# Designing a minibinder against a Bacillota recombinase family protein

How do you hold on to a surface that is part exposed strand, part hydrophobic patch and part positive charge? A strand edge offers backbone hydrogen bonds, hydrophobic side chains need a snug cover, and lysines and arginines are usually content in water. This site, on a recombinase family protein from Bacillota, presents all three to an 81-residue minibinder.

The target sequence is: MKKKLKAWIFCRVAPHSPTSLLTFQKEQLEEIAEACNMEVVGTTQVISDGKWLNGFEIKSLLIQIRRKKFDILLINSPYRISIYPDVYEEFETICRLYNVKVLTYMDYISK

The starting binder is: MKEKELYLAYDLSAEELEKVAKKVGKKIKEIAPDVEVSFDANIGGIIISLNDDDDDDDDEDYVLELLMDLLEEEVEKIAAA

Predicted structure:
């Protein structure tokens, strides 16, 4: 019995950035999902500062993680979740608590 | 920035996503009238808009939990039909 992992794609750009950058991130992450035979169950696209975990987009993502709605979170880089490394580490720790793996495009291409 | 927007695309057809957006939008409007839920055919996703001048962060957390509950419920109903 073949089991596909469920993936959620998360894309974020800073305010005043070209919105085409959201599409670019999504397309890169869809490439990973297809190459790794993952089922993309949904995507999030947002314009925000990417600072703290109390942002609207991050709160919605954490709700889904706590409810175990997917197995893999696909992001372009840790910077998409937060521009602060220690804040990103906190986020990733929560993901691990709920058995959600964060896979970045940067990690994927470095292999 | 005056409003927060979030685009969510579930693995559903455009027609199904539009139905979800309408039903959730009606339900959330009764509880949090400042929240708007719509469908964007170009992106193929649900747009969630929040008024950025909300008085209290605690209310935002409650509304967001409810919104995600409503979305997931409607998505599951349509996927099962």
């Amino acid at each position: 019995m073949k089991k596909k992992l469920k993936a959620w794609i998360f894309c974020r750009v800073a305010p005043h950035s070209p919105t085409s950058l959201l599409t670019f991130q999504k397309e890169q992450l869809e490439e990973i999902a297809e190459a790794c035979n993952m089922e993309v169950v949904g995507t999030t696209q947002v314009i925000s500062d990417g600072k703290w975990l109390n942002g609207f987009e991050i709160k919605s993502l954490l709700i889904q993680i706590r409810r175990k709605k997917f197995d893999i979170l696909l992001i372009n880089s840790p910077y998409r979740i937060s521009i602060y490394p220690d804040v990103y580490e906190e986020f990733e720790t929560i993901c691990r608590l709920y058995n959600v793996k964060v896979l970045t495009y940067m990690d994927y291409i470095s292999k | 920035m005056k409003e927060k927007e979030l685009y969510l695309a579930y693995d559903l057809s455009a027609e199904e996503l539009e139905k979800v957006a309408k039903k959730v939008g009606k339900k959330i409007k009764e509880i949090a009238p400042d929240v708007e839920v719509s469908f964007d055919a170009n992106i193929g996703g649900i747009i969630i808009s929040l008024n950025d001048d909300d008085d209290d962060d605690d209310d935002e957390d409650y509304v967001l939990e409810l919104l995600m509950d409503l979305l997931e419920e409607e998505v599951e109903k349509i996927a099962a039909a």

At the outset, the binder's first strand pairs with the target strand around Thr43 and Gln45. Its second helix lies against a target helix, covering Phe56 and Ile63 and bringing acidic side chains to Lys59, Arg66, Arg67 and the nearby Lys69.

All structures and binding effects here are computed estimates, and none has been tested by experiment. Each design mutates the best binder so far, which we call the parent sequence, and is compared with it.

## Met1→Tyr, Glu5→Arg and Leu64→Phe

This combination is predicted to impair binding severely, and it yields no reliable complex. In the parent sequence, Met1 has no lasting contact and Glu5 only grazes the target's Val46, but Leu64 nestles among target Phe56, Lys59, Ser60 and Ile63. A rigid ring may crowd that spot, though we cannot separate the three mutations.

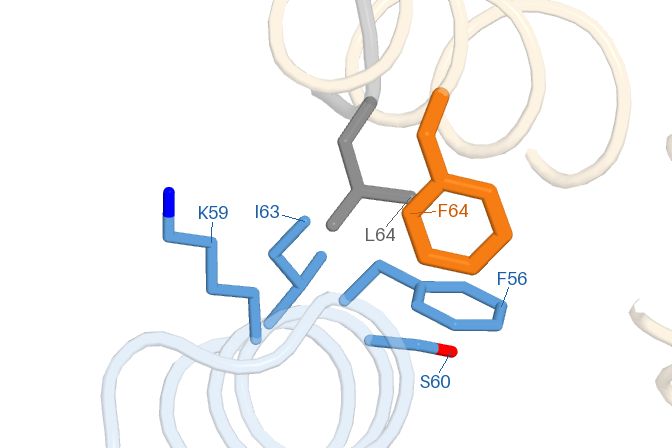
Leu64→Phe beside target Phe56, Lys59, Ser60 and Ile63, with the old side chain gray, the new one orange and target residues blue. The close-ups each come from a single predicted structure, whose polar contacts are dashed; the text counts only contacts that most of the models share.

## Met1→Tyr, Glu72→Lys and Glu76→Asn

Predicted affinity is far lower, and the binder's placement becomes uncertain. Glu72 forms salt bridges with the target's Arg67 and Lys69, and Glu76 also pairs with Lys69. Reversing one charge and removing the other plausibly turns attraction into repulsion.

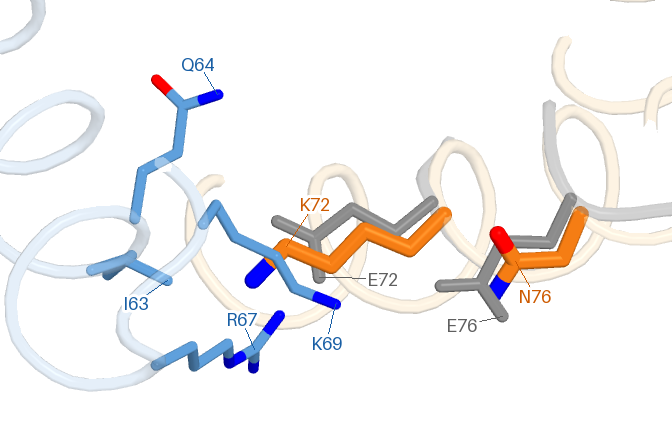
Glu72→Lys and Glu76→Asn, laid onto the parent's pose, near target Arg67 and Lys69.

## Tyr10→Gln, Ile48→Trp and Leu50→Met

Here predicted affinity falls steeply, with no dependable pose to inspect. Tyr10, on the first strand, rests against the target's Trp8, while Ile48 and Leu50, on the third, touch its Phe56. The design disturbs the packing at both aromatic residues, and either disturbance could matter.

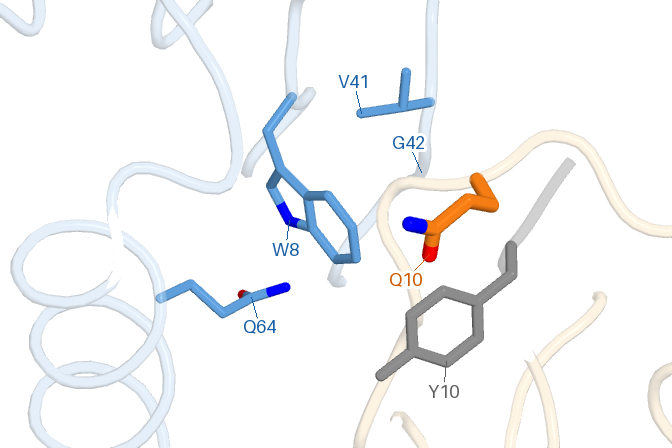
Tyr10→Gln, laid onto the parent's pose, near target Trp8, Val41 and Gln64.

## Leu6→Phe and Tyr10→Leu

These first-strand mutations are predicted to impair binding greatly, and the model finds no convincing arrangement. Leu6 lies against target Thr44 and Phe56, and Tyr10 against Trp8. Both replacements are hydrophobic, so I suspect shape: added bulk at one position, a lost flat ring at the other.

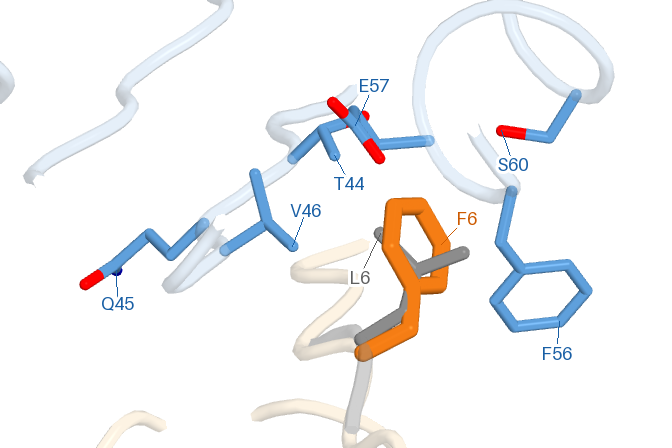
Leu6→Phe, laid onto the parent's pose, among target Thr44, Val46, Phe56 and Glu57.

## Ala9→Leu and Ile48→Met

The pair has much lower predicted affinity and no trustworthy bound structure. Ala9 hydrogen-bonds to the target's Thr43 through its backbone, which leucine could also do in principle. The larger side chain may hinder strand pairing, or flexible methionine may support target Phe56 less well than Ile48 does.

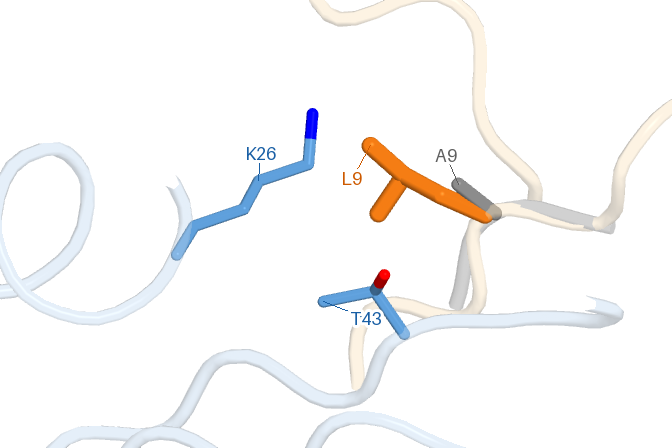
Ala9→Leu near target Lys26 and Thr43.

## Leu6→Arg and Glu72→Tyr

Modelled affinity drops sharply, and the binder has no well-defined position. Arginine puts a charge where Leu6 covers target Thr44 and Phe56, and tyrosine cannot replace Glu72's salt bridges to target Arg67 and Lys69. Either could be costly.

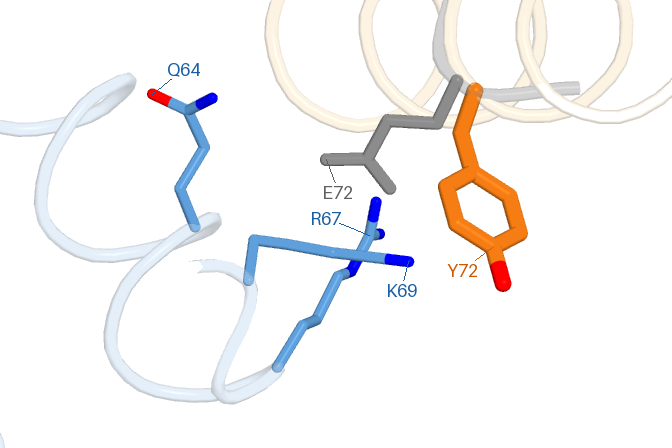
Glu72→Tyr, laid onto the parent's pose, beside target Gln64, Arg67 and Lys69.

## Glu76→Met

This single mutation is predicted to impair binding, and its pose is uncertain. Methionine cannot make the salt bridge that Glu76, on the second helix, forms with the target's Lys69. With nothing else changed, we can infer that the charge is useful in this parent sequence.

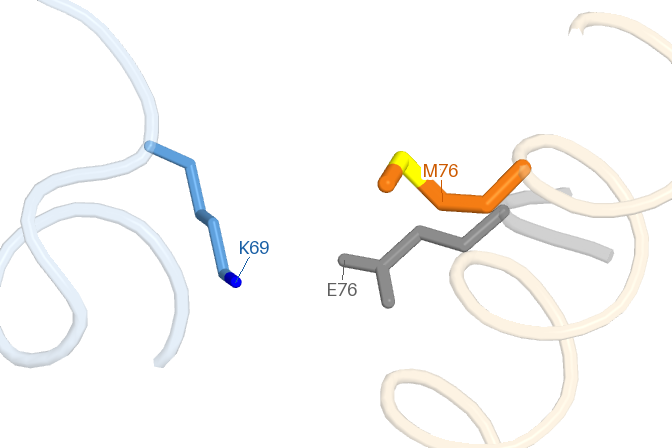
Glu76→Met beside target Lys69.

## Leu8→Ile and Tyr10→Phe

Together these mutations are predicted to improve binding, so this design becomes the parent sequence. Leu8 touches target Thr44, whereas Ile8 packs against Trp8. Phe10 keeps the ring contact that Tyr10 has with that tryptophan, although binder Ile48 loses touch with target Phe56. Fuller cover of Trp8 is a reasonable explanation, and isoleucine's branched side chain suits a strand, but the credit belongs to the pair.

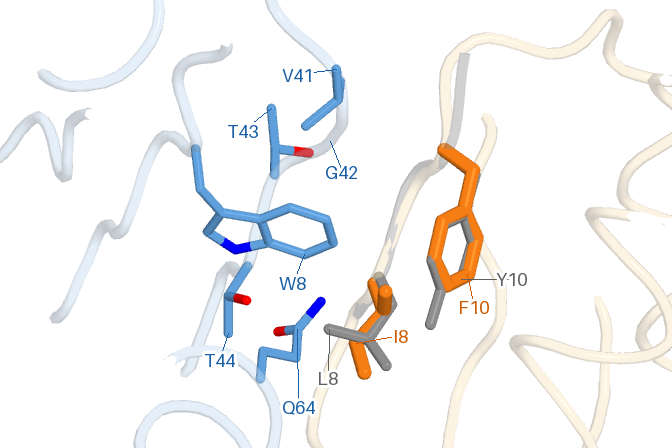
Leu8→Ile and Tyr10→Phe near target Trp8, Val41 and Thr44.

## Lys4→Tyr and Leu6→Val

Predicted affinity is lower for this design. Tyr4 packs against target Phe56, which Lys4 only brushes, and binder Ile48 and Leu67 also reach that ring. However, the shorter Val6 keeps target Phe56 and Glu57 while giving up Thr44, and binder Glu60 loses its salt bridge to target Lys59. More contact with Phe56 evidently does not guarantee a gain.

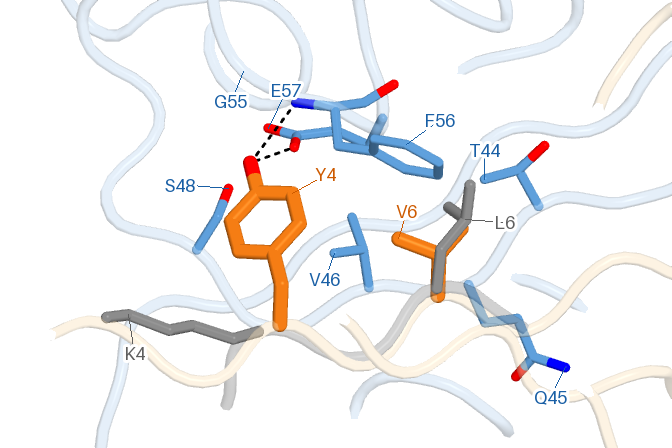
Lys4→Tyr and Leu6→Val near target Thr44, Val46, Phe56 and Glu57.

## Lys4→Met, Ala9→Val and Glu65→Leu

The three are predicted to impair binding heavily, leaving no credible model of the complex. Glu65 lies against the target's Ile63 and forms salt bridges with Arg66 and Arg67. Leucine might keep the packing but cannot pair with the arginines. Valine also adds bulk where Ala9 bonds to target Thr43, and Lys4 has little contact to lose.

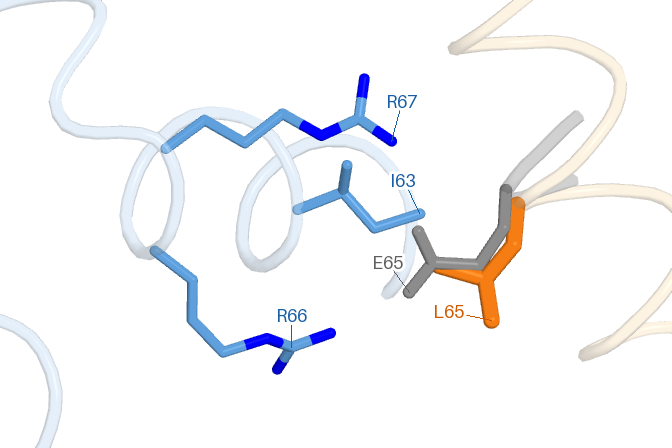
Glu65→Leu beside target Ile63, Arg66 and Arg67.

## Ala9→Phe

On its own, this mutation lowers predicted affinity. Phe9 retains alanine's backbone hydrogen bond to target Thr43 and adds packing against Thr43 and Gln45. Elsewhere, binder Ile48 regains target Phe56 and Met1 leaves target Ile47. These contacts do not readily explain the decline, though a large ring may be a poor match for polar neighbours.

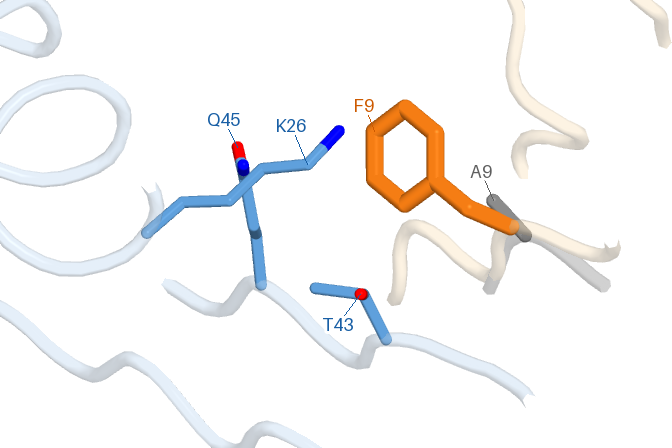
Ala9→Phe near target Lys26, Thr43 and Gln45.

## Lys4→Val, Leu6→His and Asp56→Arg

This design is predicted to impair binding, and the binder moves. Val4 packs against target Val46, Phe56 and Glu57, much as Leu6 did with the last two. His6 now hydrogen-bonds to Thr44 and touches Ser60. Binder position 56, in a loop, makes no lasting contact before or after.

Notice that the strand slips by two residues. Tyr7 bonds to target Thr43 instead of Gln45, Glu5 takes over Gln45, and Ala9 loses its partner. The original alignment seems to be the more favorable one.

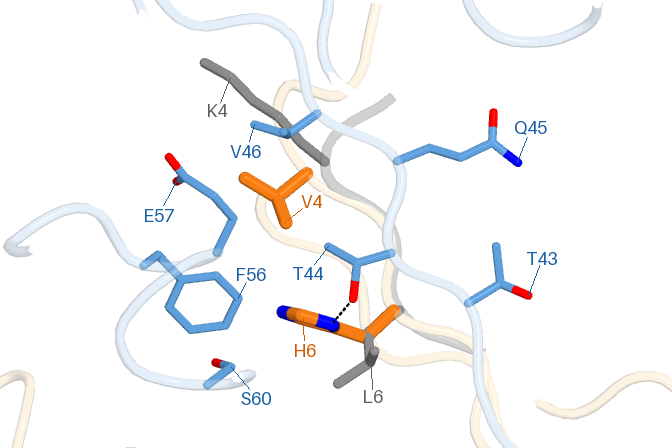
Lys4→Val and Leu6→His, with the old binder laid onto the new pose, near target Thr44, Val46, Phe56 and Ser60.

## Glu5→Leu and Leu64→Asn

Predicted affinity is much lower, and no clear binding mode emerges. Glu5 only skims the target, whereas Leu64 fills the space by target Phe56, Lys59, Ser60 and Ile63. Polar asparagine would cover it poorly. Both replacements of Leu64 accompany large losses, suggesting a close fit, although both also come with a mutation at position 5.

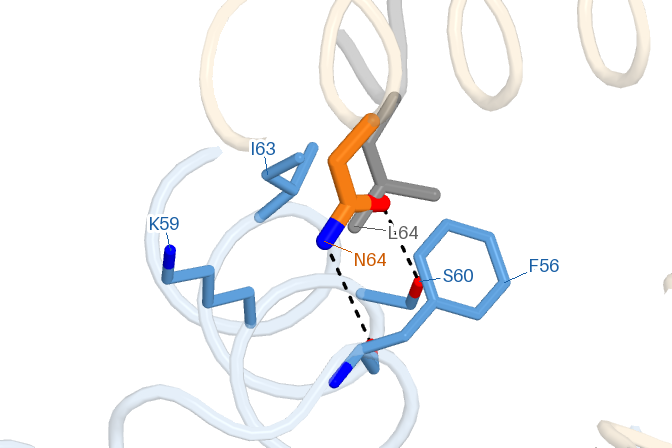
Leu64→Asn among target Phe56, Lys59, Ser60 and Ile63.

## Met68→His

Histidine here is predicted to improve binding, and we carry it forward. Like Met68, it packs against the target's Ile63 and Gln64 from the second helix, but it also hydrogen-bonds to Ser60. A ring with polar nitrogens plausibly suits this partly polar surface. Meanwhile, binder Asp57 gains a salt bridge to target Lys59, Ile48 touches target Phe56, and Leu6 leaves target Thr44.

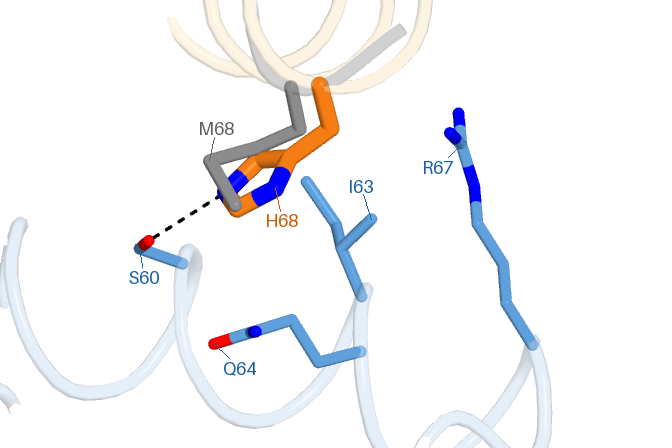
Met68→His beside target Ser60, Ile63, Gln64 and Arg67.

## Lys4→His and Ala9→Ser

Predicted affinity is higher with this pair, which joins the parent sequence. Ser9 keeps the backbone bond to target Thr43. His4 only grazes target Ile47 and Phe56, where Lys4 in this parent packs on Phe56, and binder Ile48 slips off that ring. The contacts offer no clear reason for the gain. Serine is small and polar, which may suit the strand edge, but it is not tested alone.

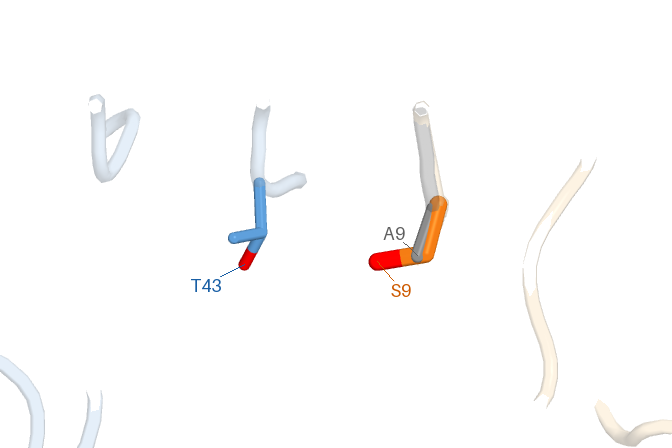
Ala9→Ser beside target Thr43.

## Met1→Gly, Asp11→Asn and Glu60→Met

This set is predicted to improve binding, and all three mutations are kept. Asp11, in a loop, sits close to the like-charged target Glu39, while neutral Asn11 avoids that repulsion and makes a backbone hydrogen bond to Val41. Met60 trades the glutamate's salt bridge with target Lys59 for packing on Lys59 and Phe56. Gly1 gives up methionine's contacts with target Leu22, Gln45 and Ile47.

Binder Ile43, Ile48 and Leu64 also pick up target Gln45, Phe56 and Ser60, respectively. Charge relief and added packing may both contribute.

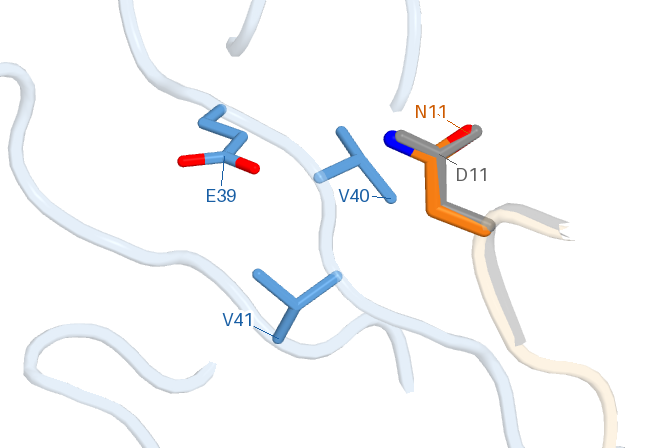
Asp11→Asn near target Glu39, Val40 and Val41.

## His4→Leu and Asp57→His

These mutations lower predicted affinity, so the parent sequence stands. Leu4 packs on target Phe56, as His4 does in this parent, and position 57 only brushes target Lys59 either way. Elsewhere, binder Ile43, Met60 and Leu64 lose target Gln45, Lys59 and Ser60, respectively, while His68 gains packing on Ser60. The cause is unclear, though removing an acid near Lys59 may play a part.

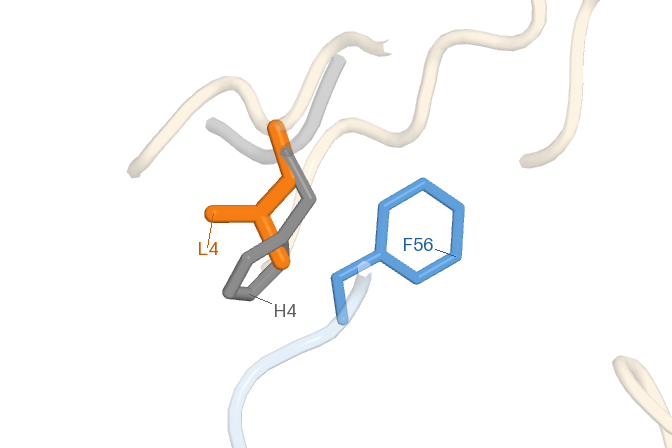
His4→Leu beside target Phe56.

## The best design and what the target asks for

The best design carries Met1→Gly, Lys4→His, Leu8→Ile, Ala9→Ser, Tyr10→Phe, Asp11→Asn, Glu60→Met and Met68→His. Its predicted affinity is far higher than at the start, and its interface is modelled with confidence.

Its sequence is: GKEHELYISFNLSAEELEKVAKKVGKKIKEIAPDVEVSFDANIGGIIISLNDDDDDDDDMDYVLELLHDLLEEEVEKIAAA

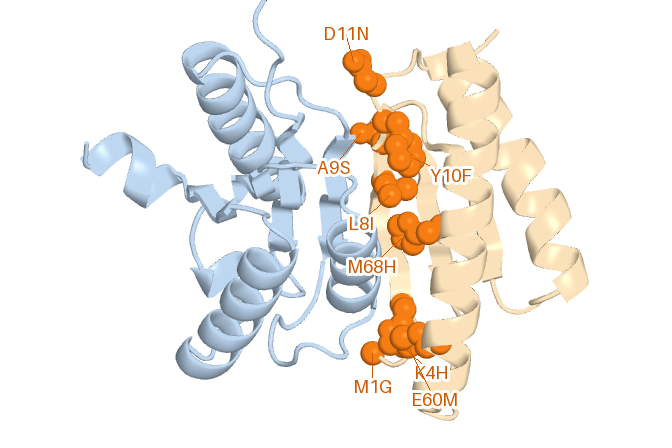
The whole final complex, with the target pale blue, the binder pale orange and side chains that differ from the start shown as orange spheres.

So what do the predictions favor? First, they favor a paired strand, with binder Tyr7, Ser9 and Asn11 bonding through their backbones to target Gln45, Thr43 and Val41. Position 9 does best when small, and position 11 when uncharged beside target Glu39.

Second, they favor fitted cover for the target's aromatic residues. Binder Ile8 and Phe10 meet Trp8, while His4, Leu6, Ile48, Leu50, Met60 and Leu64 surround Phe56. Alongside, binder His68 combines packing on target Ile63 with a hydrogen bond to Ser60.

Third, they favor acids facing the positive patch: binder Asp61 for target Lys59, Glu65 for Arg66 and Arg67, Asp69 for Arg67, and Glu72 for Arg67 and Lys69. Glu76 appears worth keeping too, although its salt bridge is absent from the final model.

The predictions argue against stripping or reversing those charges, putting bulky residues at position 9, shifting the strand, or replacing Leu6 and Leu64. Much of that evidence comes from combined mutations, so the advice is firmest for Ala9→Phe, Glu76→Met and Met68→His, each of which is modelled alone.